# Shaping a minibinder against a Bacillus group-specific protein

The target is a group-specific protein from Bacillus, or possibly one domain of it.

Target sequence: MQNNNVNDLINAIHDALKANGRTEFHELLRLVNVGRTARDRYTEGELQKALHMMENAGFVDEKREYSINQNK

Starting minibinder: SEELKNLLEALKLAIKNKDKKKVDEIVDDILFAMDDINVKLDKEPFASEELKTLISIADKIIKLFKKNPKYKMAAKQVEHVKRRMEEKLASN

The two are predicted to dock like this:
């Protein structure tokens, strides 16, 4: 059973990327977990899933492995 | 599909009951269901009647999500998938 709400994570990702710009995966993981206890932390898997959903909807681009257009 | 319709009805009931935890759970379920549809739109054909039904349900979900700022991003995701379903319908 997932301990964390995916909608809350999507909002946190959006806010973190808006505030910080281009952000590496593990730094994004750290940012979305600021102020969360070890029990309540978002996992890498939860972050990957939320990012996949956001990427599919066109809200985020993953550029690190592809070296794509950096107009963002 | 029948699954997304059931989620919409569960959402309406949870909102009526003011069960905030249940609403959050159902919103998550809808987001996962919409993501699954979004992926399938690239891989599978969809019957026009199925698309029309899904678009109608998505419209209702969007209206409910827009009532609460907490679900603003969720509404945008459903809007994205709805637009893709509309494009698929037009190309049928």
């Amino acid at each position: 059973m997932q301990n964390n709400n995916v909608n809350d994570l999507i909002n946190a990702i959006h806010d973190a990327l808006k505030a910080n710009g281009r952000t590496e995966f593990h730094e994004l993981l750290r940012l979305v977990n600021v102020g969360r206890t070890a029990r309540d932390r978002y996992t890498e898997g939860e972050l990957q899933k939320a990012l996949h959903m956001m990427e599919n909807a066109g809200f985020v681009d993953e550029k690190r492995e592809y070296s794509i257009n950096q107009n963002k | 599909s029948e699954e997304l319709k059931n989620l919409l009805e569960a959402l309406k009931l949870a909102i009526k009951n003011k069960d905030k935890k249940k609403v959050d759970e159902i919103v998550d379920d809808i987001l996962f269901a919409m993501d699954d549809i979004n992926v399938k739109l690239d891989k599978e054909p969809f019957a026009s009647e199925e698309l029309k039904t899904l678009i109608s349900i998505a419209d209702k979900i969007i209206k409910l999500f827009k009532k609460n700022p907490k679900y603003k991003m969720a509404a945008k995701q459903v809007e994205h998938v709805k637009r893709r379903m509309e494009e698929k319908l037009a190309s049928n």

All structures and outcomes here are computed predictions, and none is an experimental measurement.

## Helices 2 and 4 against the target

The first mutant combines the binder edits L31K, D35N and K76M, and it scores below the starting design. Originally, L31 rests against target N7, D35 touches target M53 and hydrogen-bonds to target N56, and K76 lies against target F59. The mutant cannot be placed reliably on the target, so its contacts are unknown. A charge drawn into the interface at position 31 is one possible cost, but the three edits cannot be separated. The start remains the working design.

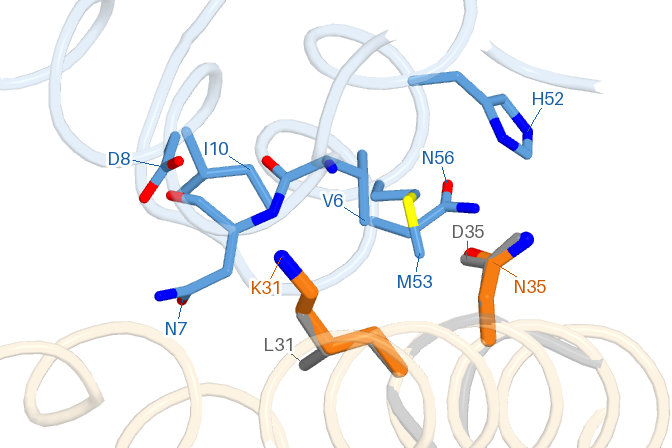
L31K and D35N are overlaid on the earlier pose near target N7, M53 and N56, with old side chains in gray, new ones in orange and target residues in blue. Each close-up shows one of several predicted models, with close polar atoms joined by dashes; the text follows the consensus of the predictions, so the two can differ.

Q77M, in binder helix 4, scores above the working design and is kept. The glutamine only grazes target I10, M53, A57 and F59, whereas methionine settles against all four and reaches target M54 as well. These residues form a nonpolar patch, and the likely benefit is that a flexible, greasy side chain covers it better than a polar amide does.

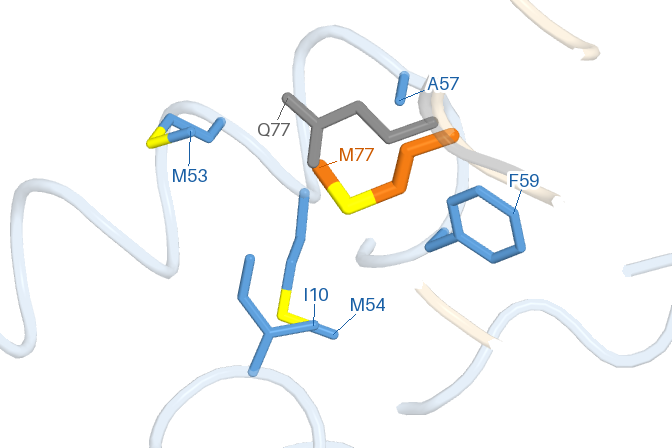
Q77M is shown with target I10, M53, M54, A57 and F59.

One turn along the helix, H80Y scores level with the working design and is not adopted. Histidine touches target A57 and hydrogen-bonds to its backbone and to target K72. Tyrosine keeps only the packing against A57, which suggests that the bonds add little or that the larger ring makes up for them.

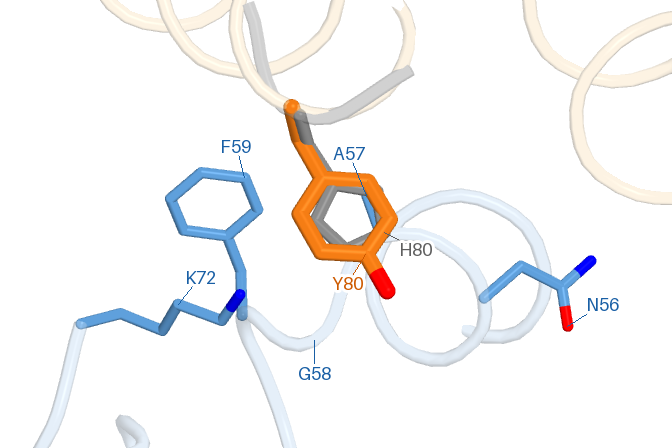
H80Y is shown beside target N56, A57, F59 and K72.

## The binder's outer positions and loop

With L54R in binder helix 3, the mutant scores above the working design and replaces it. Neither leucine nor arginine makes lasting contact with the target, so the contacts do not explain the gain. An effect on the binder's own fold or surface charge is possible.

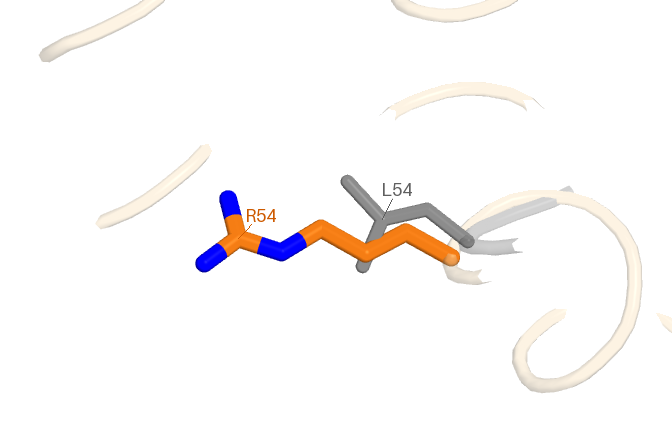
L54R is shown with no target residue close enough to draw.

K22R and Y71F together make no real difference to the score, and both are dropped. Binder position 22 has no stable contact with either side chain. In the binder's loop, phenylalanine leans on target N7 just as tyrosine does, so the hydroxyl appears dispensable.

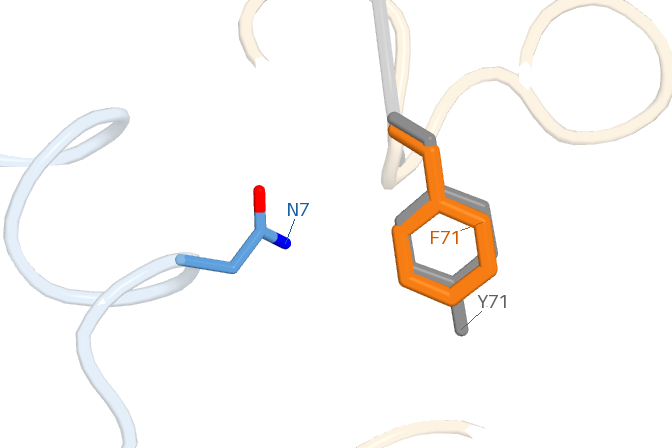
Y71F is shown next to target N7.

K20S, in binder helix 2, scores on a par with the working design and is set aside. Neither the long, charged lysine nor the small serine engages the target, which fits the lack of change.

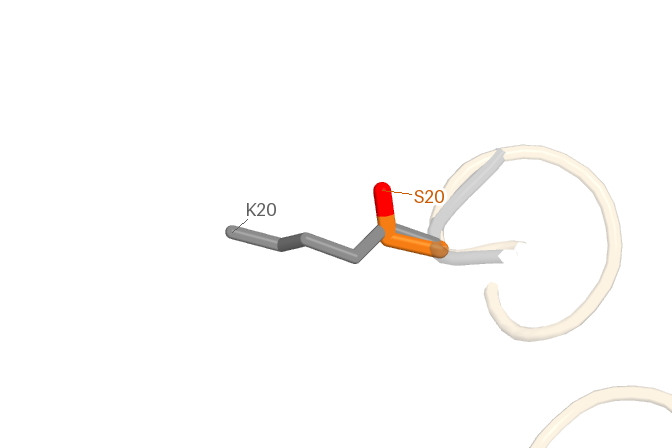
K20S is shown without any target residue in range.

## The polar contacts of helix 2

The mutant carrying D28S and D35L scores far below the working design. Before the edits, binder D28 nestles against target N5 and V6 and hydrogen-bonds to N5 and to the backbone of target V6 and N7. Aspartate suits such a site because backbone NH groups are exposed at the start of a helix. Binder D35 forms a salt bridge with target K49, touches target M53 and hydrogen-bonds to target N56.

No dependable arrangement emerges for the mutant. Removing both carboxylates plausibly loosens two anchors at once, although the share of each is unknown.

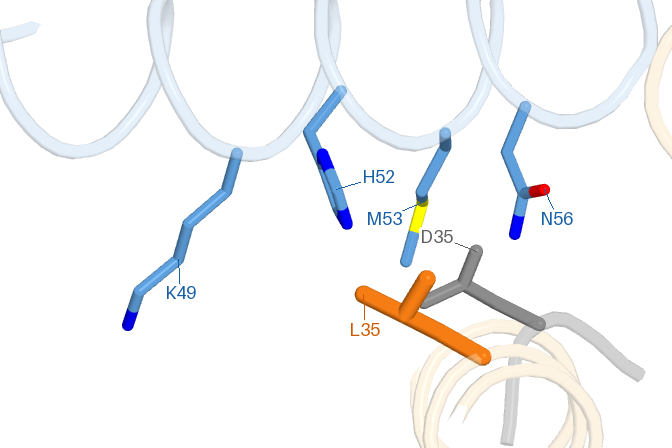
D35L is shown among target K49, H52, M53 and N56.

N38S on its own scores below the working design. The binder's asparagine hydrogen-bonds to the backbone of target N56, while serine holds no steady contact. Serine can make hydrogen bonds too, but it is probably too short to span this gap, and N38 stays.

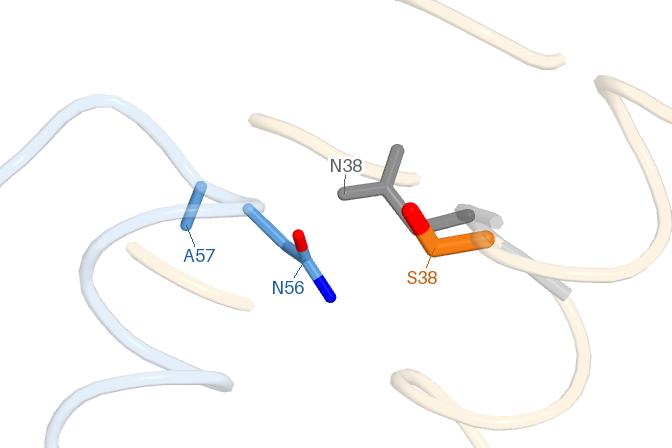
N38S is shown near target N56 and A57.

Combining D35Y, V39F and Y71H gives a mutant that scores below the working design. Tyrosine at 35 lies against target H52, M53 and N56, but gives up the salt bridge to target K49 and the hydrogen bond to N56. Phenylalanine at 39 loses valine's faint contact with target N56, and histidine at 71 only brushes target N7. Binder K70 gains a salt bridge to target D8, which evidently does not offset these changes. The lost polar contacts at 35 are a reasonable suspect, though either other edit could contribute.

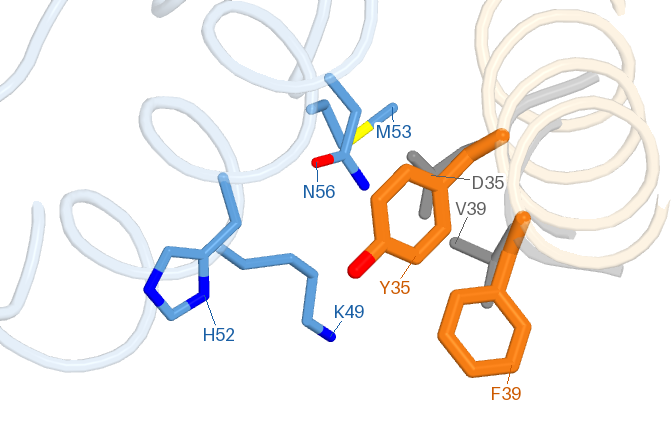
D35Y and V39F are shown with target K49, H52, M53 and N56.

## Around the target's first helix

D28P with K70R scores about even with the working design, and neither is carried forward. Proline still sits against target N5 and V6 but makes none of the aspartate's hydrogen bonds. Arginine at 70 preserves the bonds from the binder's backbone to target N7 and N11 and adds a salt bridge to target D8. The D28 hydrogen bonds can therefore be spared in this setting, perhaps because the new bridge compensates.

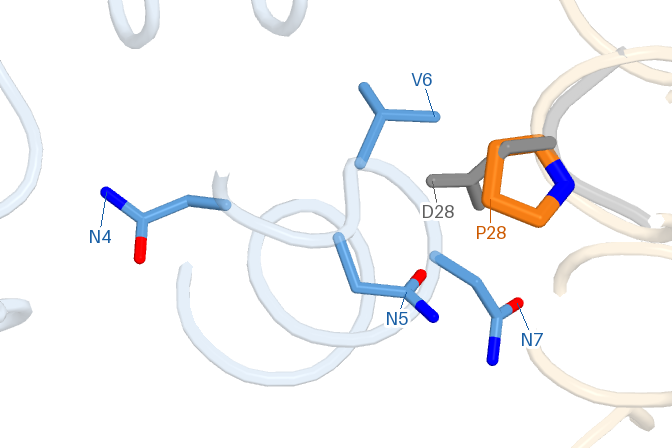
D28P is shown beside target N4, N5, V6 and N7.

The pair A33L and K70H scores above the working design, and both edits are kept. Binder position 33 has no persistent target contact before or after. Histidine at 70 retains the backbone hydrogen bonds to target N7 and N11 and adds a hydrogen bond to target D8. That bond may help, but earlier mutants reach D8 without an overall gain, and leucine could be acting within the binder. Neither edit can take the credit alone.

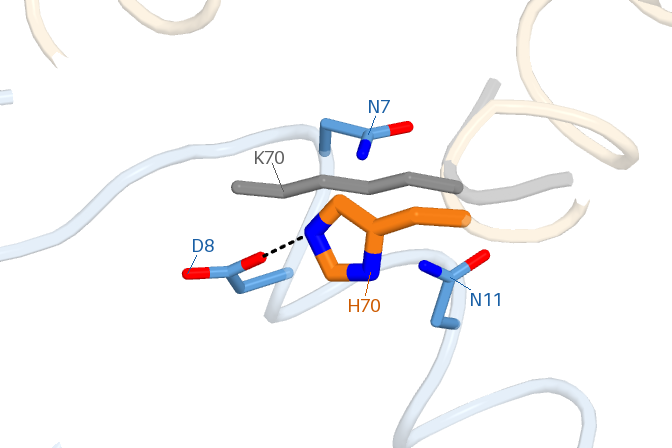
K70H is shown with target N7, D8 and N11.

## Nonpolar contacts and helix 3

K76R leaves the score essentially where it is and is not retained. Both binder side chains lie against target F59. Each offers a long stem and a positive tip, so they presumably serve the aromatic ring about equally well.

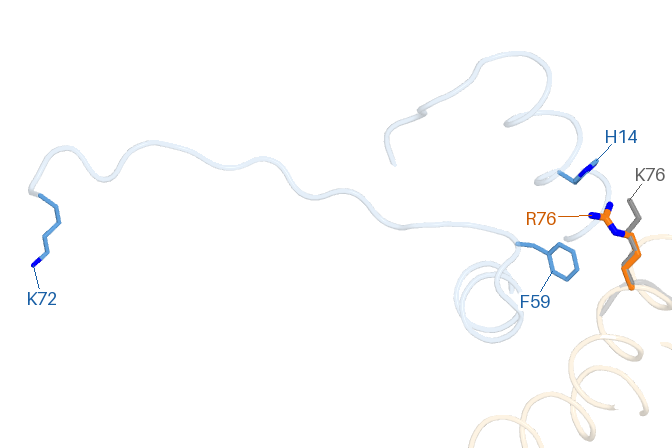
K76R is shown near target H14, F59 and K72.

In binder helix 3, E49S scores much like the working design, which stays as it is. Neither residue holds a contact with the target, and this negative charge seems to matter little.

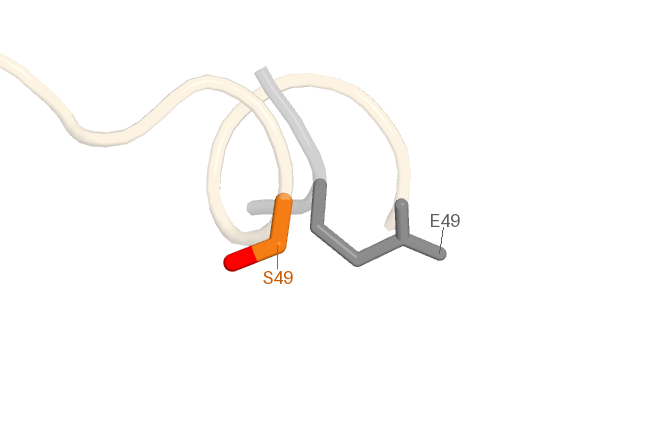
E49S is shown with no target residue near enough to appear.

F32L and D59A together score far below the working design. Binder F32 spans target V6, K49 and M53, linking two helical stretches of the target, while binder D59 makes no steady contact. The mutant's position on the target is too uncertain to read. Leucine may be too small to replace the broad ring, but removing D59 could also disturb the binder itself.

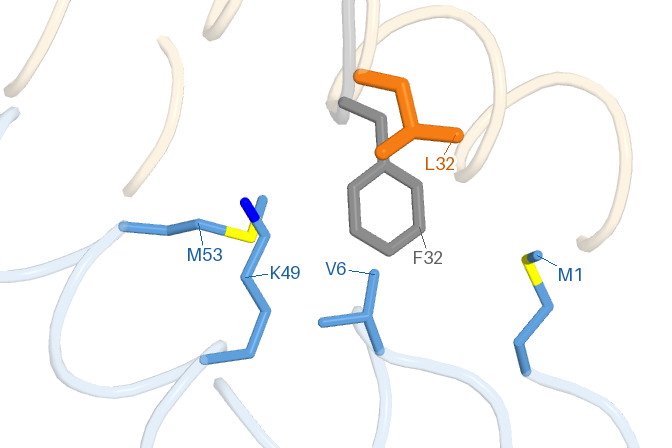
F32L is overlaid on the earlier pose with target M1, V6, K49 and M53.

## Helix 4 beside target A57

Tried on the current working design, H80Y again scores level and is left out. Tyrosine keeps the contact with target A57 but loses the hydrogen bond to its backbone, and binder M77 also loses its contact with A57. Neither loss carries an evident net cost.

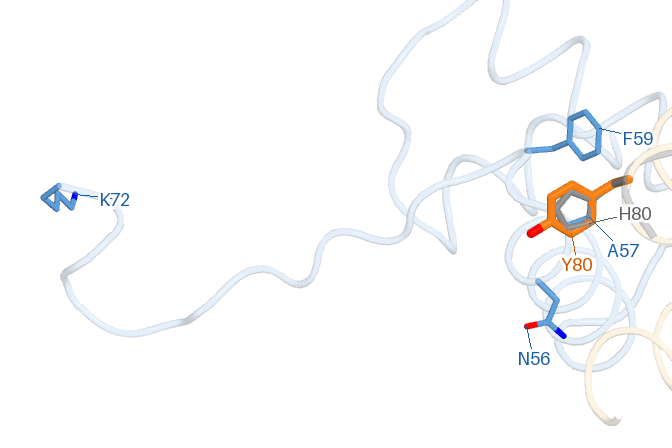
H80Y is shown with target N56, A57, F59 and K72.

When H80Y comes with K82Y and E87R, the mutant scores above the working design, and all three edits are adopted. The contacts change just as they do for H80Y alone, and binder positions 82 and 87 have no lasting target contact in either form. Since H80Y is neutral by itself, the gain seems to need one or both of its companions, for reasons the contacts do not reveal.

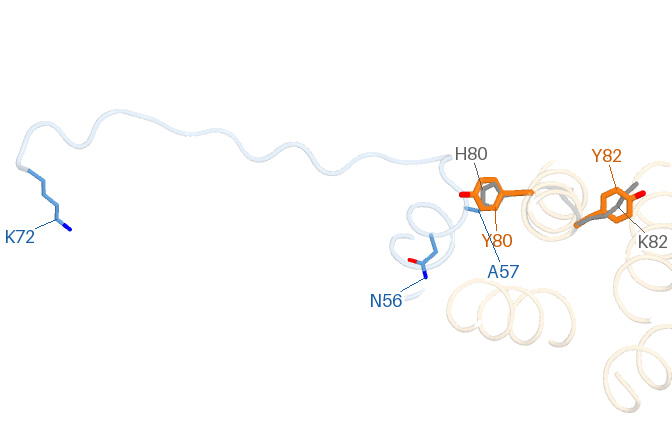
H80Y and K82Y are shown with target N56, A57 and K72.

Y80M scores about the same as this working design, so tyrosine stays. Methionine rests on target F59 instead of target A57, apparently trading one nonpolar contact for another of similar worth.

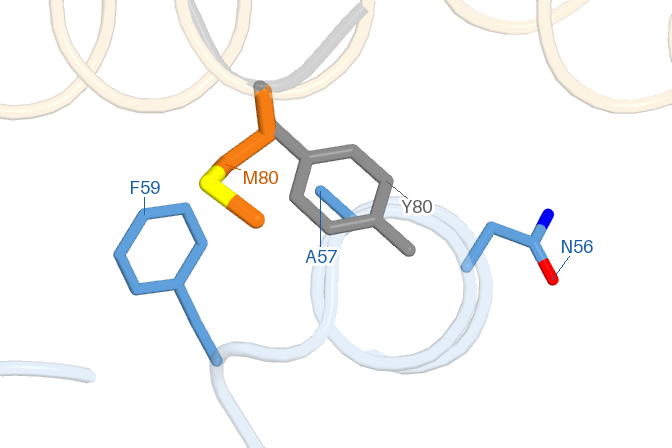
Y80M is shown beside target N56, A57 and F59.

## The whole interface

The best design carries A33L, L54R, K70H, M77 in place of glutamine, H80Y, K82Y and E87R. It scores far above the start, and its interface is predicted with confidence.

Final sequence: SEELKNLLEALKLAIKNKDKKKVDEIVDDILFLMDDINVKLDKEPFASEELKTRISIADKIIKLFKKNPHYKMAAKMVEYVYRRMERKLASN

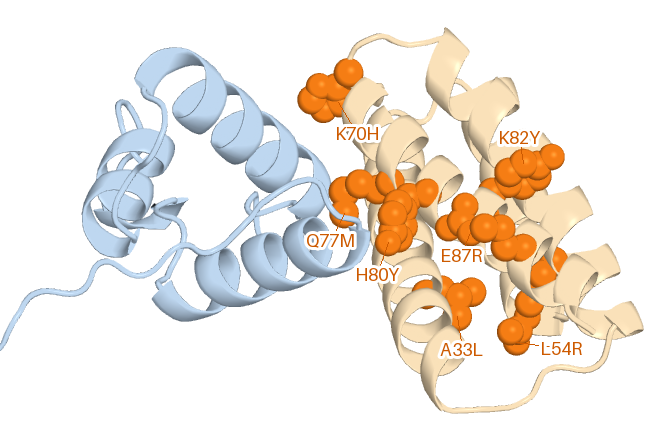
The final complex shows the target in pale blue and the binder in pale orange, with side chains that differ from the start as orange spheres.

The predictions favor a binder that covers the target's nonpolar patch. The clearest evidence is for methionine at binder position 77, against target I10, M53, M54 and F59. Binder M73 shares that patch and also meets target H14, while the aromatic F32 bridges target V6, K49 and M53. Binder V27, L31 and an aromatic ring at 71 gather around target N7.

Around this core, the favored polar groups are aspartate at binder position 35 for target K49 and N56, and asparagine at 38 for the backbone of N56. Binder D28 caps the target's first helix, although proline is tolerated there alongside K70R. The backbone at binder position 70 holds target N7 and N11, and histidine there also bonds to target D8. The edge is more permissive, accepting lysine or arginine at binder position 76 and histidine, tyrosine or methionine at 80. Positions without target contact can also matter, as L54R shows.

The predictions argue against shortening binder N38 to serine or returning position 77 to glutamine. They also suggest caution in replacing D35, shrinking F32 or putting a charge at 31, since every mutant with one of these binder edits scores lower, though always in company with other edits.